# Side-chain changes in a minibinder against holo-[acyl-carrier-protein] synthase

The target is holo-[acyl-carrier-protein] synthase.

Target sequence: MEIGVDCIPISRFKNIEKNKNLLKKIFTEKEMEYCLKRKPSKQHFAVRFAAKEAILKALYPLNIILPLNQIEILNQEKTGQPYVNIKNLPKKLNIKLSLSHAGNMAIAHALIYK

Starting binder sequence: DAELKRRVREFIDSYHAIAVEKIRLDPANDPNITQAELDRKLADLDRKEQELDKAAAAGGYTLEELSKVFKGQ

All structures and binding effects here are computed, not measured, and may be mistaken.

## Contacts along the three binder helices

The first design puts arginine in place of Lys68, a residue of binder helix 3 that only grazes target Asn88. It is a poorer predicted binder than the starting sequence, which remains the incumbent, the best design so far and the basis for each new one. The variant has no reliable modelled placement, and so faint an original contact does not explain why.

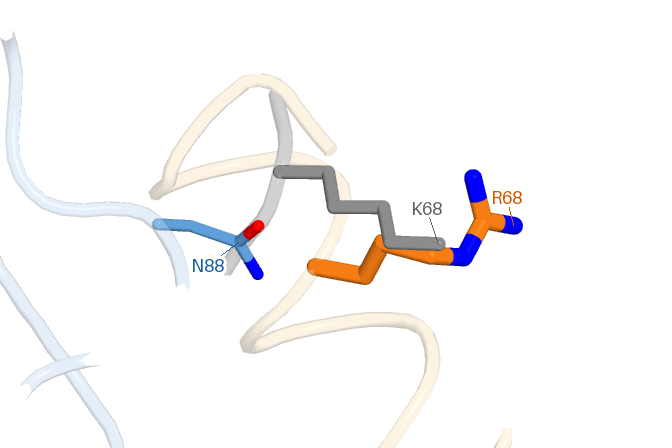
Arginine in place of binder Lys68 near target Asn88, overlaid on the incumbent's pose, with the old side chain gray, the new one orange and the target residue blue. Each close-up shows one of several predicted models, with close polar atoms joined by dashes; the text counts only contacts that most of the models share.

On helix 1, the next design has tryptophan in place of Arg9, which rests against target Ile65. This makes a poorer predicted binder, and the change is dropped. The position on the target becomes uncertain; perhaps a rigid indole cannot follow the loop surface as a flexible arginine can.

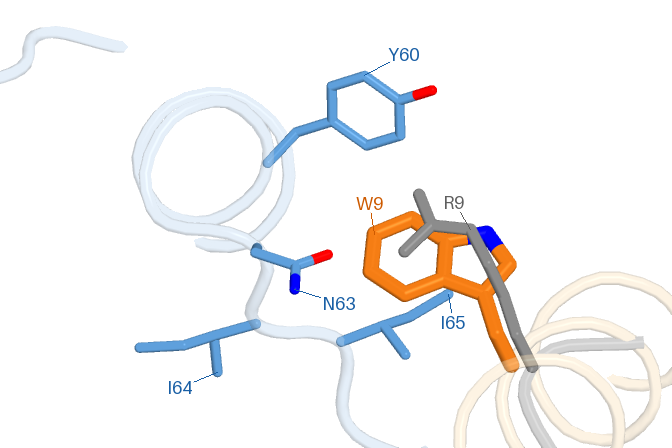
Tryptophan in place of binder Arg9, with target Tyr60, Asn63, Ile64 and Ile65.

Phenylalanine in place of His16 alters a helix 1 residue that hydrogen-bonds to target Glu53 and lies against both it and Leu68. The result is a far poorer predicted binder, so histidine stays. No dependable complex emerges, plausibly because phenylalanine keeps a ring but offers the target carboxylate no hydrogen-bond partner.

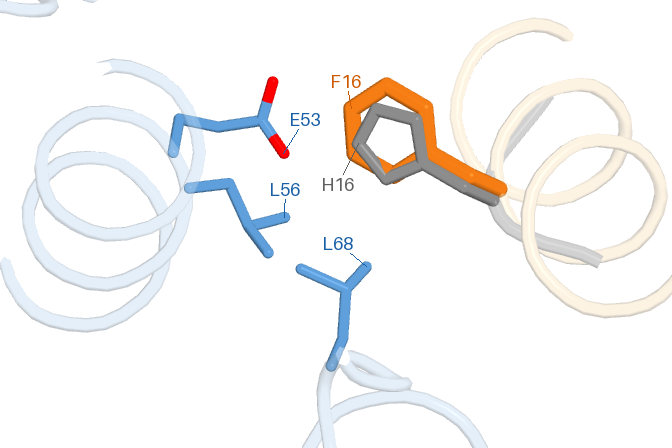
Phenylalanine in place of binder His16, overlaid on the incumbent's pose, with target Glu53, Leu56 and Leu68.

Helix 3 receives asparagine in place of Leu63, which sits against target Pro67. The design is a poorer predicted binder and is set aside. Its binding mode is unresolved, but a polar amide probably suits the nonpolar proline ring badly.

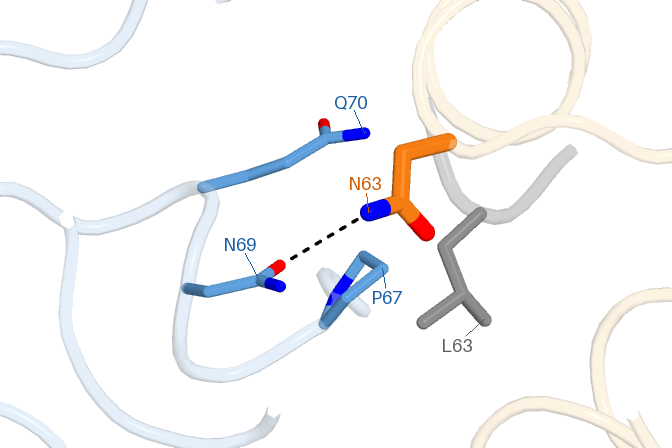
Asparagine in place of binder Leu63, with target Pro67, Asn69 and Gln70.

In helix 2, asparagine goes in place of Asp53, the salt-bridge partner of target Lys25. A far poorer predicted binder results, and aspartate is retained. The variant cannot be placed with confidence. Since the two side chains are nearly the same shape, the missing negative charge is the likely cause.

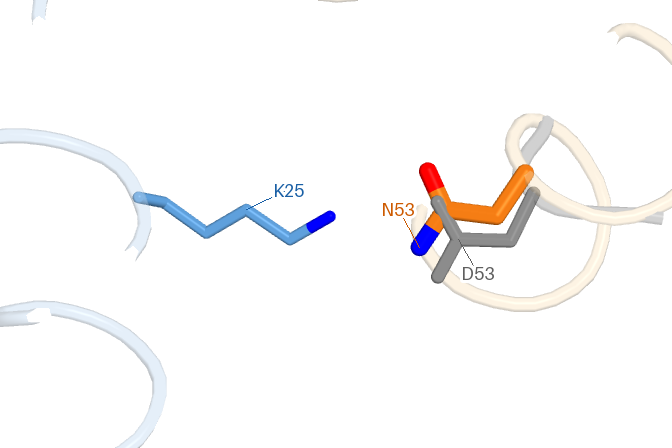
Asparagine in place of binder Asp53, overlaid on the incumbent's pose, with target Lys25.

Another design carries arginine in place of Glu64, which forms a salt bridge from helix 3 to target Lys87. It is a much poorer predicted binder, and the incumbent stands. No convincing arrangement is found, possibly because an attraction has become a repulsion between positive charges.

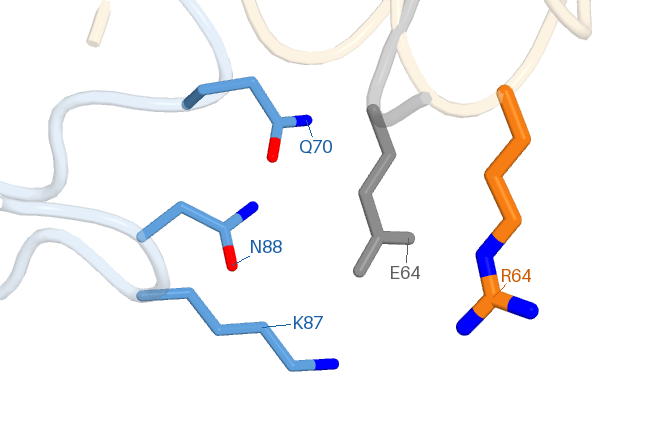
Arginine in place of binder Glu64, overlaid on the incumbent's pose, with target Gln70, Lys87 and Asn88.

Leucine in place of Lys22 changes a helix 1 residue that leans on the target's own Leu22. This yields a far poorer predicted binder and is not kept. The modelled complex is unreliable, which the old contact does not explain, since leucine would ordinarily suit a nonpolar neighbour.

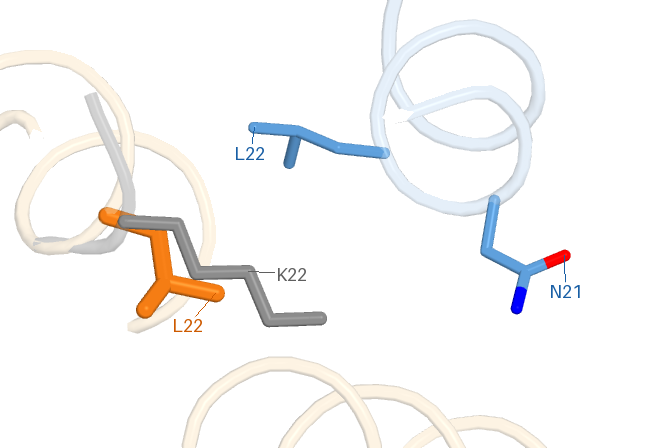
Leucine in place of binder Lys22, with target Asn21 and Leu22.

## Helix 3 and the target loops

Near the binder's C-terminus, leucine goes in place of Lys71, which lies against target Asn88. The design is a far better predicted binder and becomes the incumbent. Leu71 keeps that contact and adds target Leu66 and Leu89, suggesting that it fits a nonpolar patch between two loops where a charged side chain is less welcome. Elsewhere, binder Ser67 now meets target Gln70, while binder Asp26 loses contact with target Arg12.

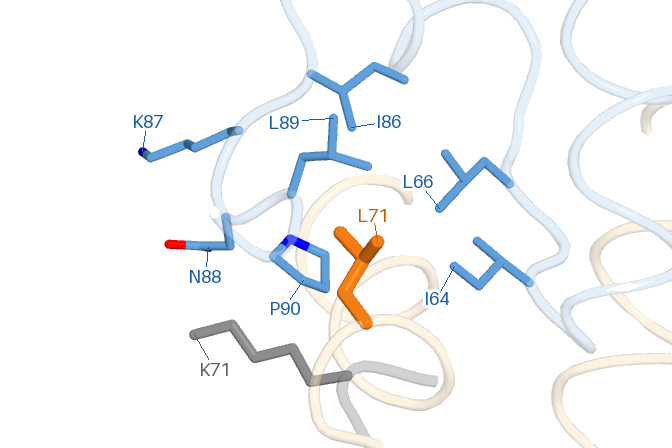
Leucine in place of binder Lys71, with target residues including Ile64, Leu66, Asn88 and Leu89.

The neighbouring position takes leucine in place of Phe70, whose ring covers target Ile64 and Ile65. Compared with the new incumbent, this is a poorer predicted binder, and it is discarded. Leu70 touches only Ile65, so it may be too short to span both isoleucines. Binder Arg9 gains a hydrogen bond to the backbone of target Asn63 and binder Ser67 reaches target Pro67, but binder Glu49 loses its hydrogen bond to target Asn21.

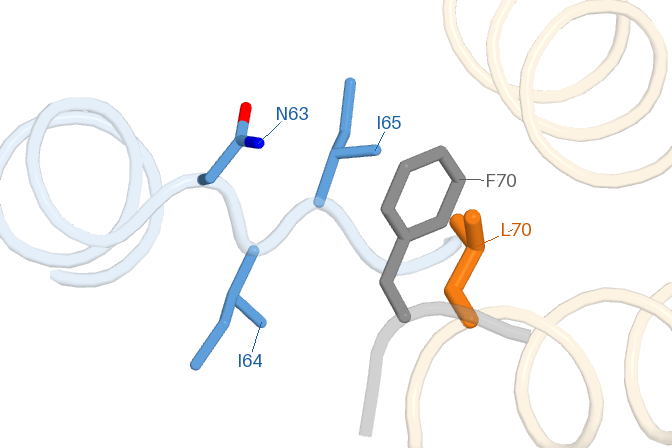
Leucine in place of binder Phe70, with target Asn63, Ile64 and Ile65.

Alanine in place of Leu63 shortens the helix 3 side chain that meets target Pro67. The design is a comparable predicted binder, so leucine remains. Ala63 still touches the proline and also contacts target Gln70. Alongside the asparagine result, obtained on an earlier incumbent, this suggests that nonpolar character matters more here than size.

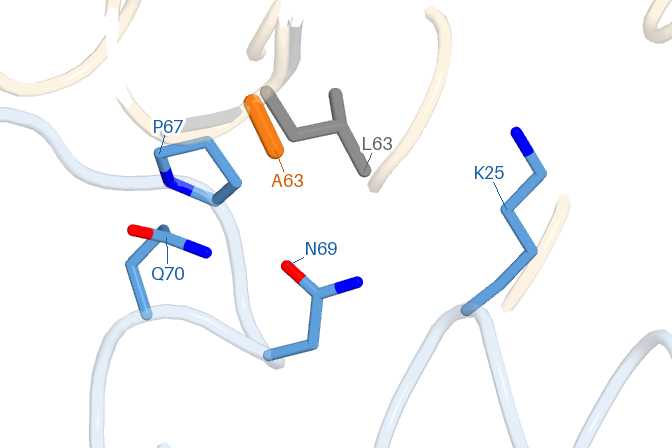
Alanine in place of binder Leu63, with target Lys25, Pro67, Asn69 and Gln70.

One turn along the helix, histidine is tried in place of Ser67, which touches target Gln70. It gives a far poorer predicted binder and is not adopted. The variant finds no well-defined position, perhaps because the helix runs too close to the target to admit a ring.

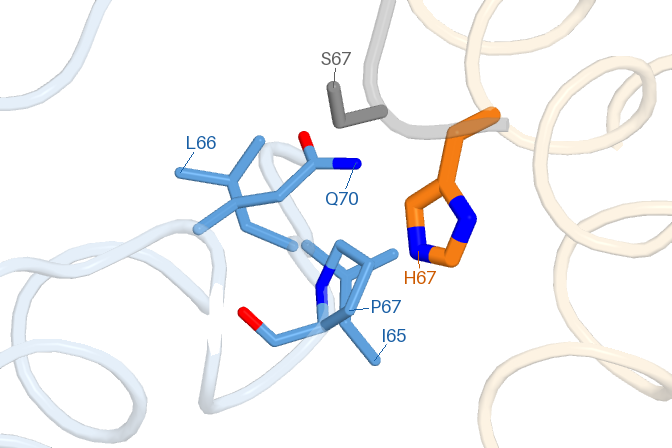
Histidine in place of binder Ser67, with target Ile65, Leu66, Pro67 and Gln70.

Methionine in place of Phe70 again alters the contact with target Ile64 and Ile65. This design is a better predicted binder and takes over as the incumbent. Met70 holds both isoleucines, and binder Leu71 now reaches target Ile64 as well. A long, flexible side chain may provide the reach that leucine lacks while leaving its neighbour more room than phenylalanine does.

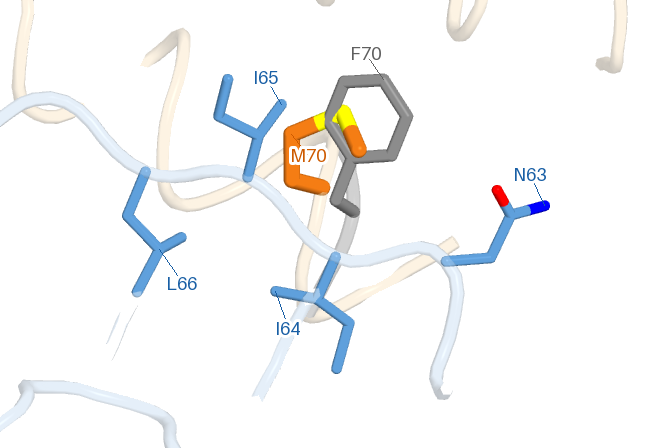
Methionine in place of binder Phe70, with target Asn63, Ile64, Ile65 and Leu66.

Next comes tryptophan in place of Leu71, which now nestles among target Ile64, Leu66, Asn88 and Leu89. The outcome is a far poorer predicted binder, so leucine is kept. Trp71 touches target Ile64, Ile65 and Pro90 and hydrogen-bonds to the Ile65 backbone, but gives up Leu66, Asn88 and Leu89. Binder Met70 loses target Ile65, and binder Glu64 replaces Ser67 against target Gln70. The indole appears too large for leucine's site and seems to disturb its neighbours.

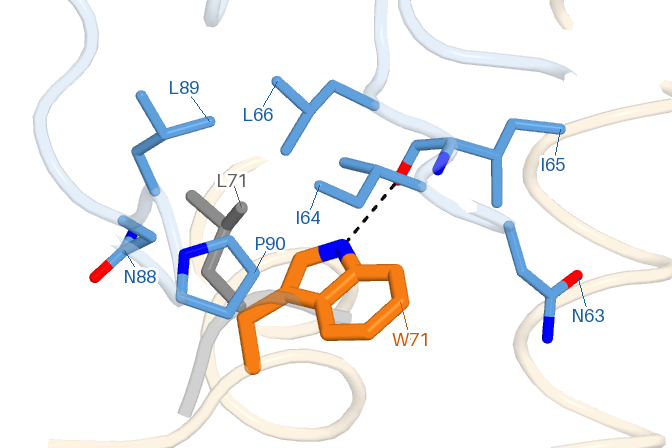
Tryptophan in place of binder Leu71, with target Asn63 to Leu66 and Asn88 to Pro90.

## Polar positions in helices 1 and 2 and their connecting loop

On helix 1, methionine goes in place of Asp13, which only brushes target Ile65. The predicted binder is neither better nor poorer, and the incumbent is unchanged. Met13 makes the same marginal contact, so it probably buries little extra surface.

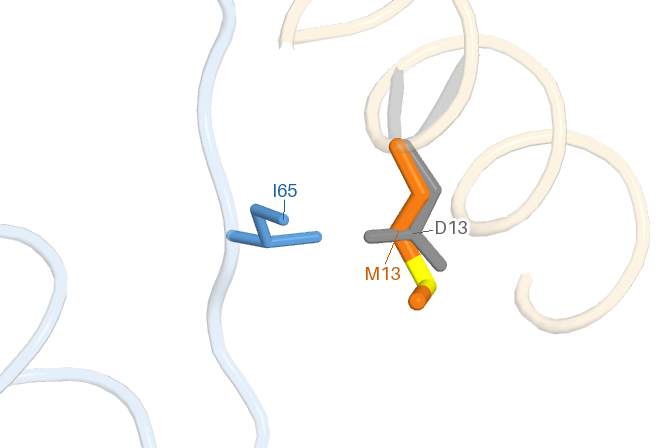
Methionine in place of binder Asp13, with target Ile65.

Aspartate in place of Glu49 shortens a helix 2 side chain lying against target Lys25. The design is a similar predicted binder and is not carried forward. Asp49 forms a salt bridge with that lysine, which binder Leu63 now also touches. Because binder Asp53 already pairs with it, a second carboxylate may add little.

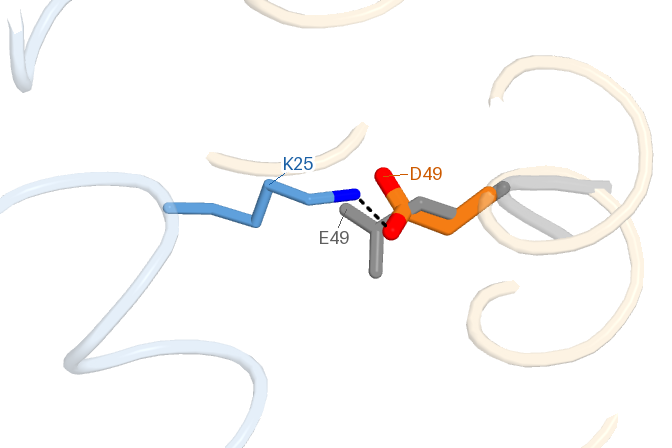
Aspartate in place of binder Glu49, with target Lys25.

The loop after helix 1 receives glutamate in place of Asn29, which has only a glancing contact with target Arg12. This is about as good a predicted binder as the incumbent, which stays. Glu29 makes a salt bridge to the arginine, though competition from water may offset its value.

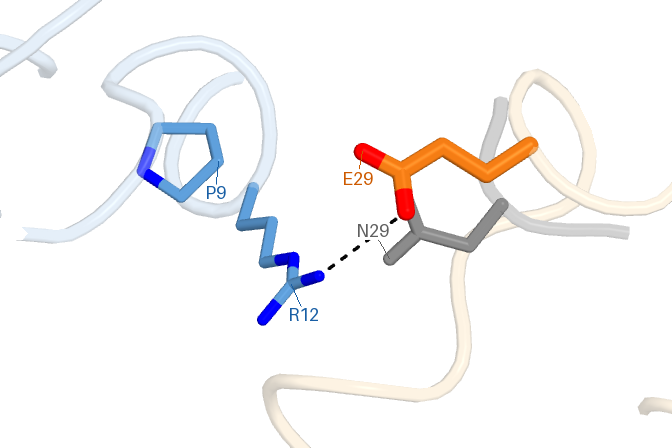
Glutamate in place of binder Asn29, with target Pro9 and Arg12.

Early in helix 1, arginine stands in place of Lys5, which has no consistent target contact. An essentially equivalent predicted binder results, and lysine is retained. Arg5 hydrogen-bonds to the backbone of target Asn63, but restraining a long side chain may cost about as much as the bond returns.

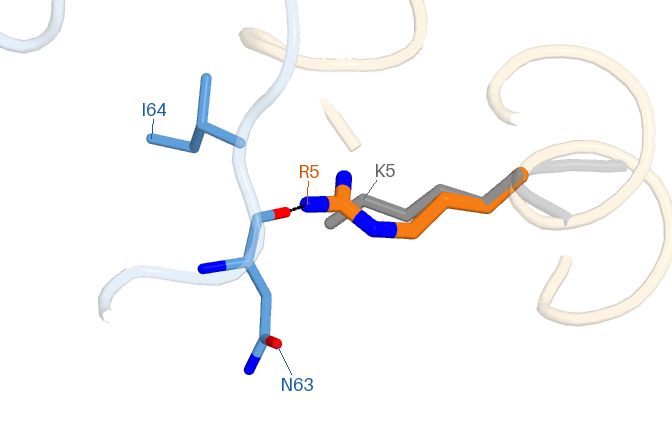
Arginine in place of binder Lys5, with target Asn63 and Ile64.

Serine in place of Asp53 revisits the helix 2 salt bridge with target Lys25. The design is a far poorer predicted binder and is rejected. Ser53 makes no lasting target contact, although binder Glu49 now pairs with the lysine. Binder Asp13 settles against target Ile65, and binder His16 trades its packing against target Glu53 for Leu56. As with asparagine, the likely cause is the loss of charge at position 53, which the substitute salt bridge apparently cannot make up for.

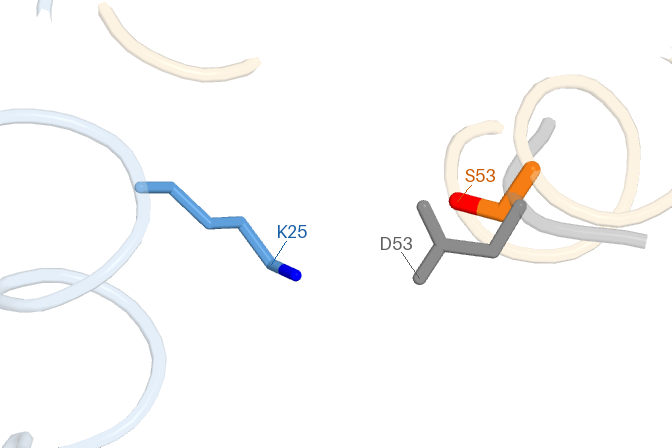
Serine in place of binder Asp53, with target Lys25.

## The whole interface

The best design overall has methionine in place of Phe70 and leucine in place of Lys71. It is a far better predicted binder than the starting design, and its interface is modelled with confidence.

Final binder sequence: DAELKRRVREFIDSYHAIAVEKIRLDPANDPNITQAELDRKLADLDRKEQELDKAAAAGGYTLEELSKVMLGQ

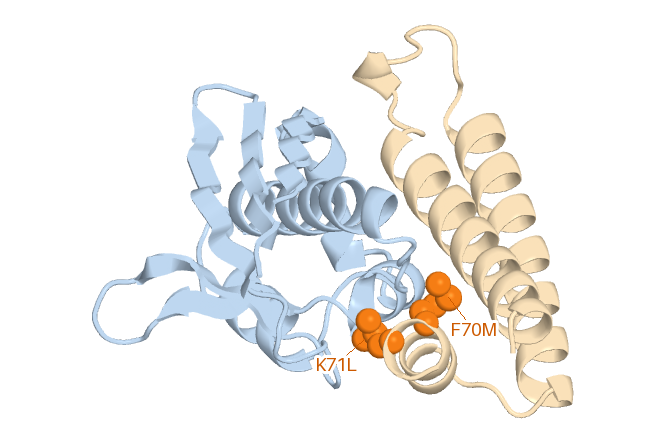
The final complex, with the target pale blue, the binder pale orange and the changed side chains, Met70 and Leu71, as orange spheres.

The predictions favor nonpolar side chains of suitable shape where helix 3 meets the target loops. Leucine at binder position 71 contacts target Ile64, Leu66, Asn88 and Leu89, and methionine at 70 spans target Ile64 and Ile65. Binder position 63 accepts leucine or alanine against target Pro67, while binder position 67 prefers the small serine to histidine.

They also favor keeping three polar pairings: binder His16 with target Glu53, binder Asp53 with target Lys25, and binder Glu64 with target Lys87. Binder Arg9 and Lys22 fare better than the hydrophobic replacements tried. Binder Ile12, Ala19 and Ile23 supply further nonpolar contacts from helix 1, although no change tests them.

The predictions argue against neutralizing binder Asp53, reversing the charge of binder Glu64 or removing the hydrogen bond of binder His16. They likewise disfavor an amide at binder position 63, leucine at 70, tryptophan at 71 and, for unclear reasons, arginine at 68. Extra polar contacts from binder positions 5, 29 and 49 are tolerated but bring no clear predicted gain; the gains come from fitting the nonpolar surface of the target loops.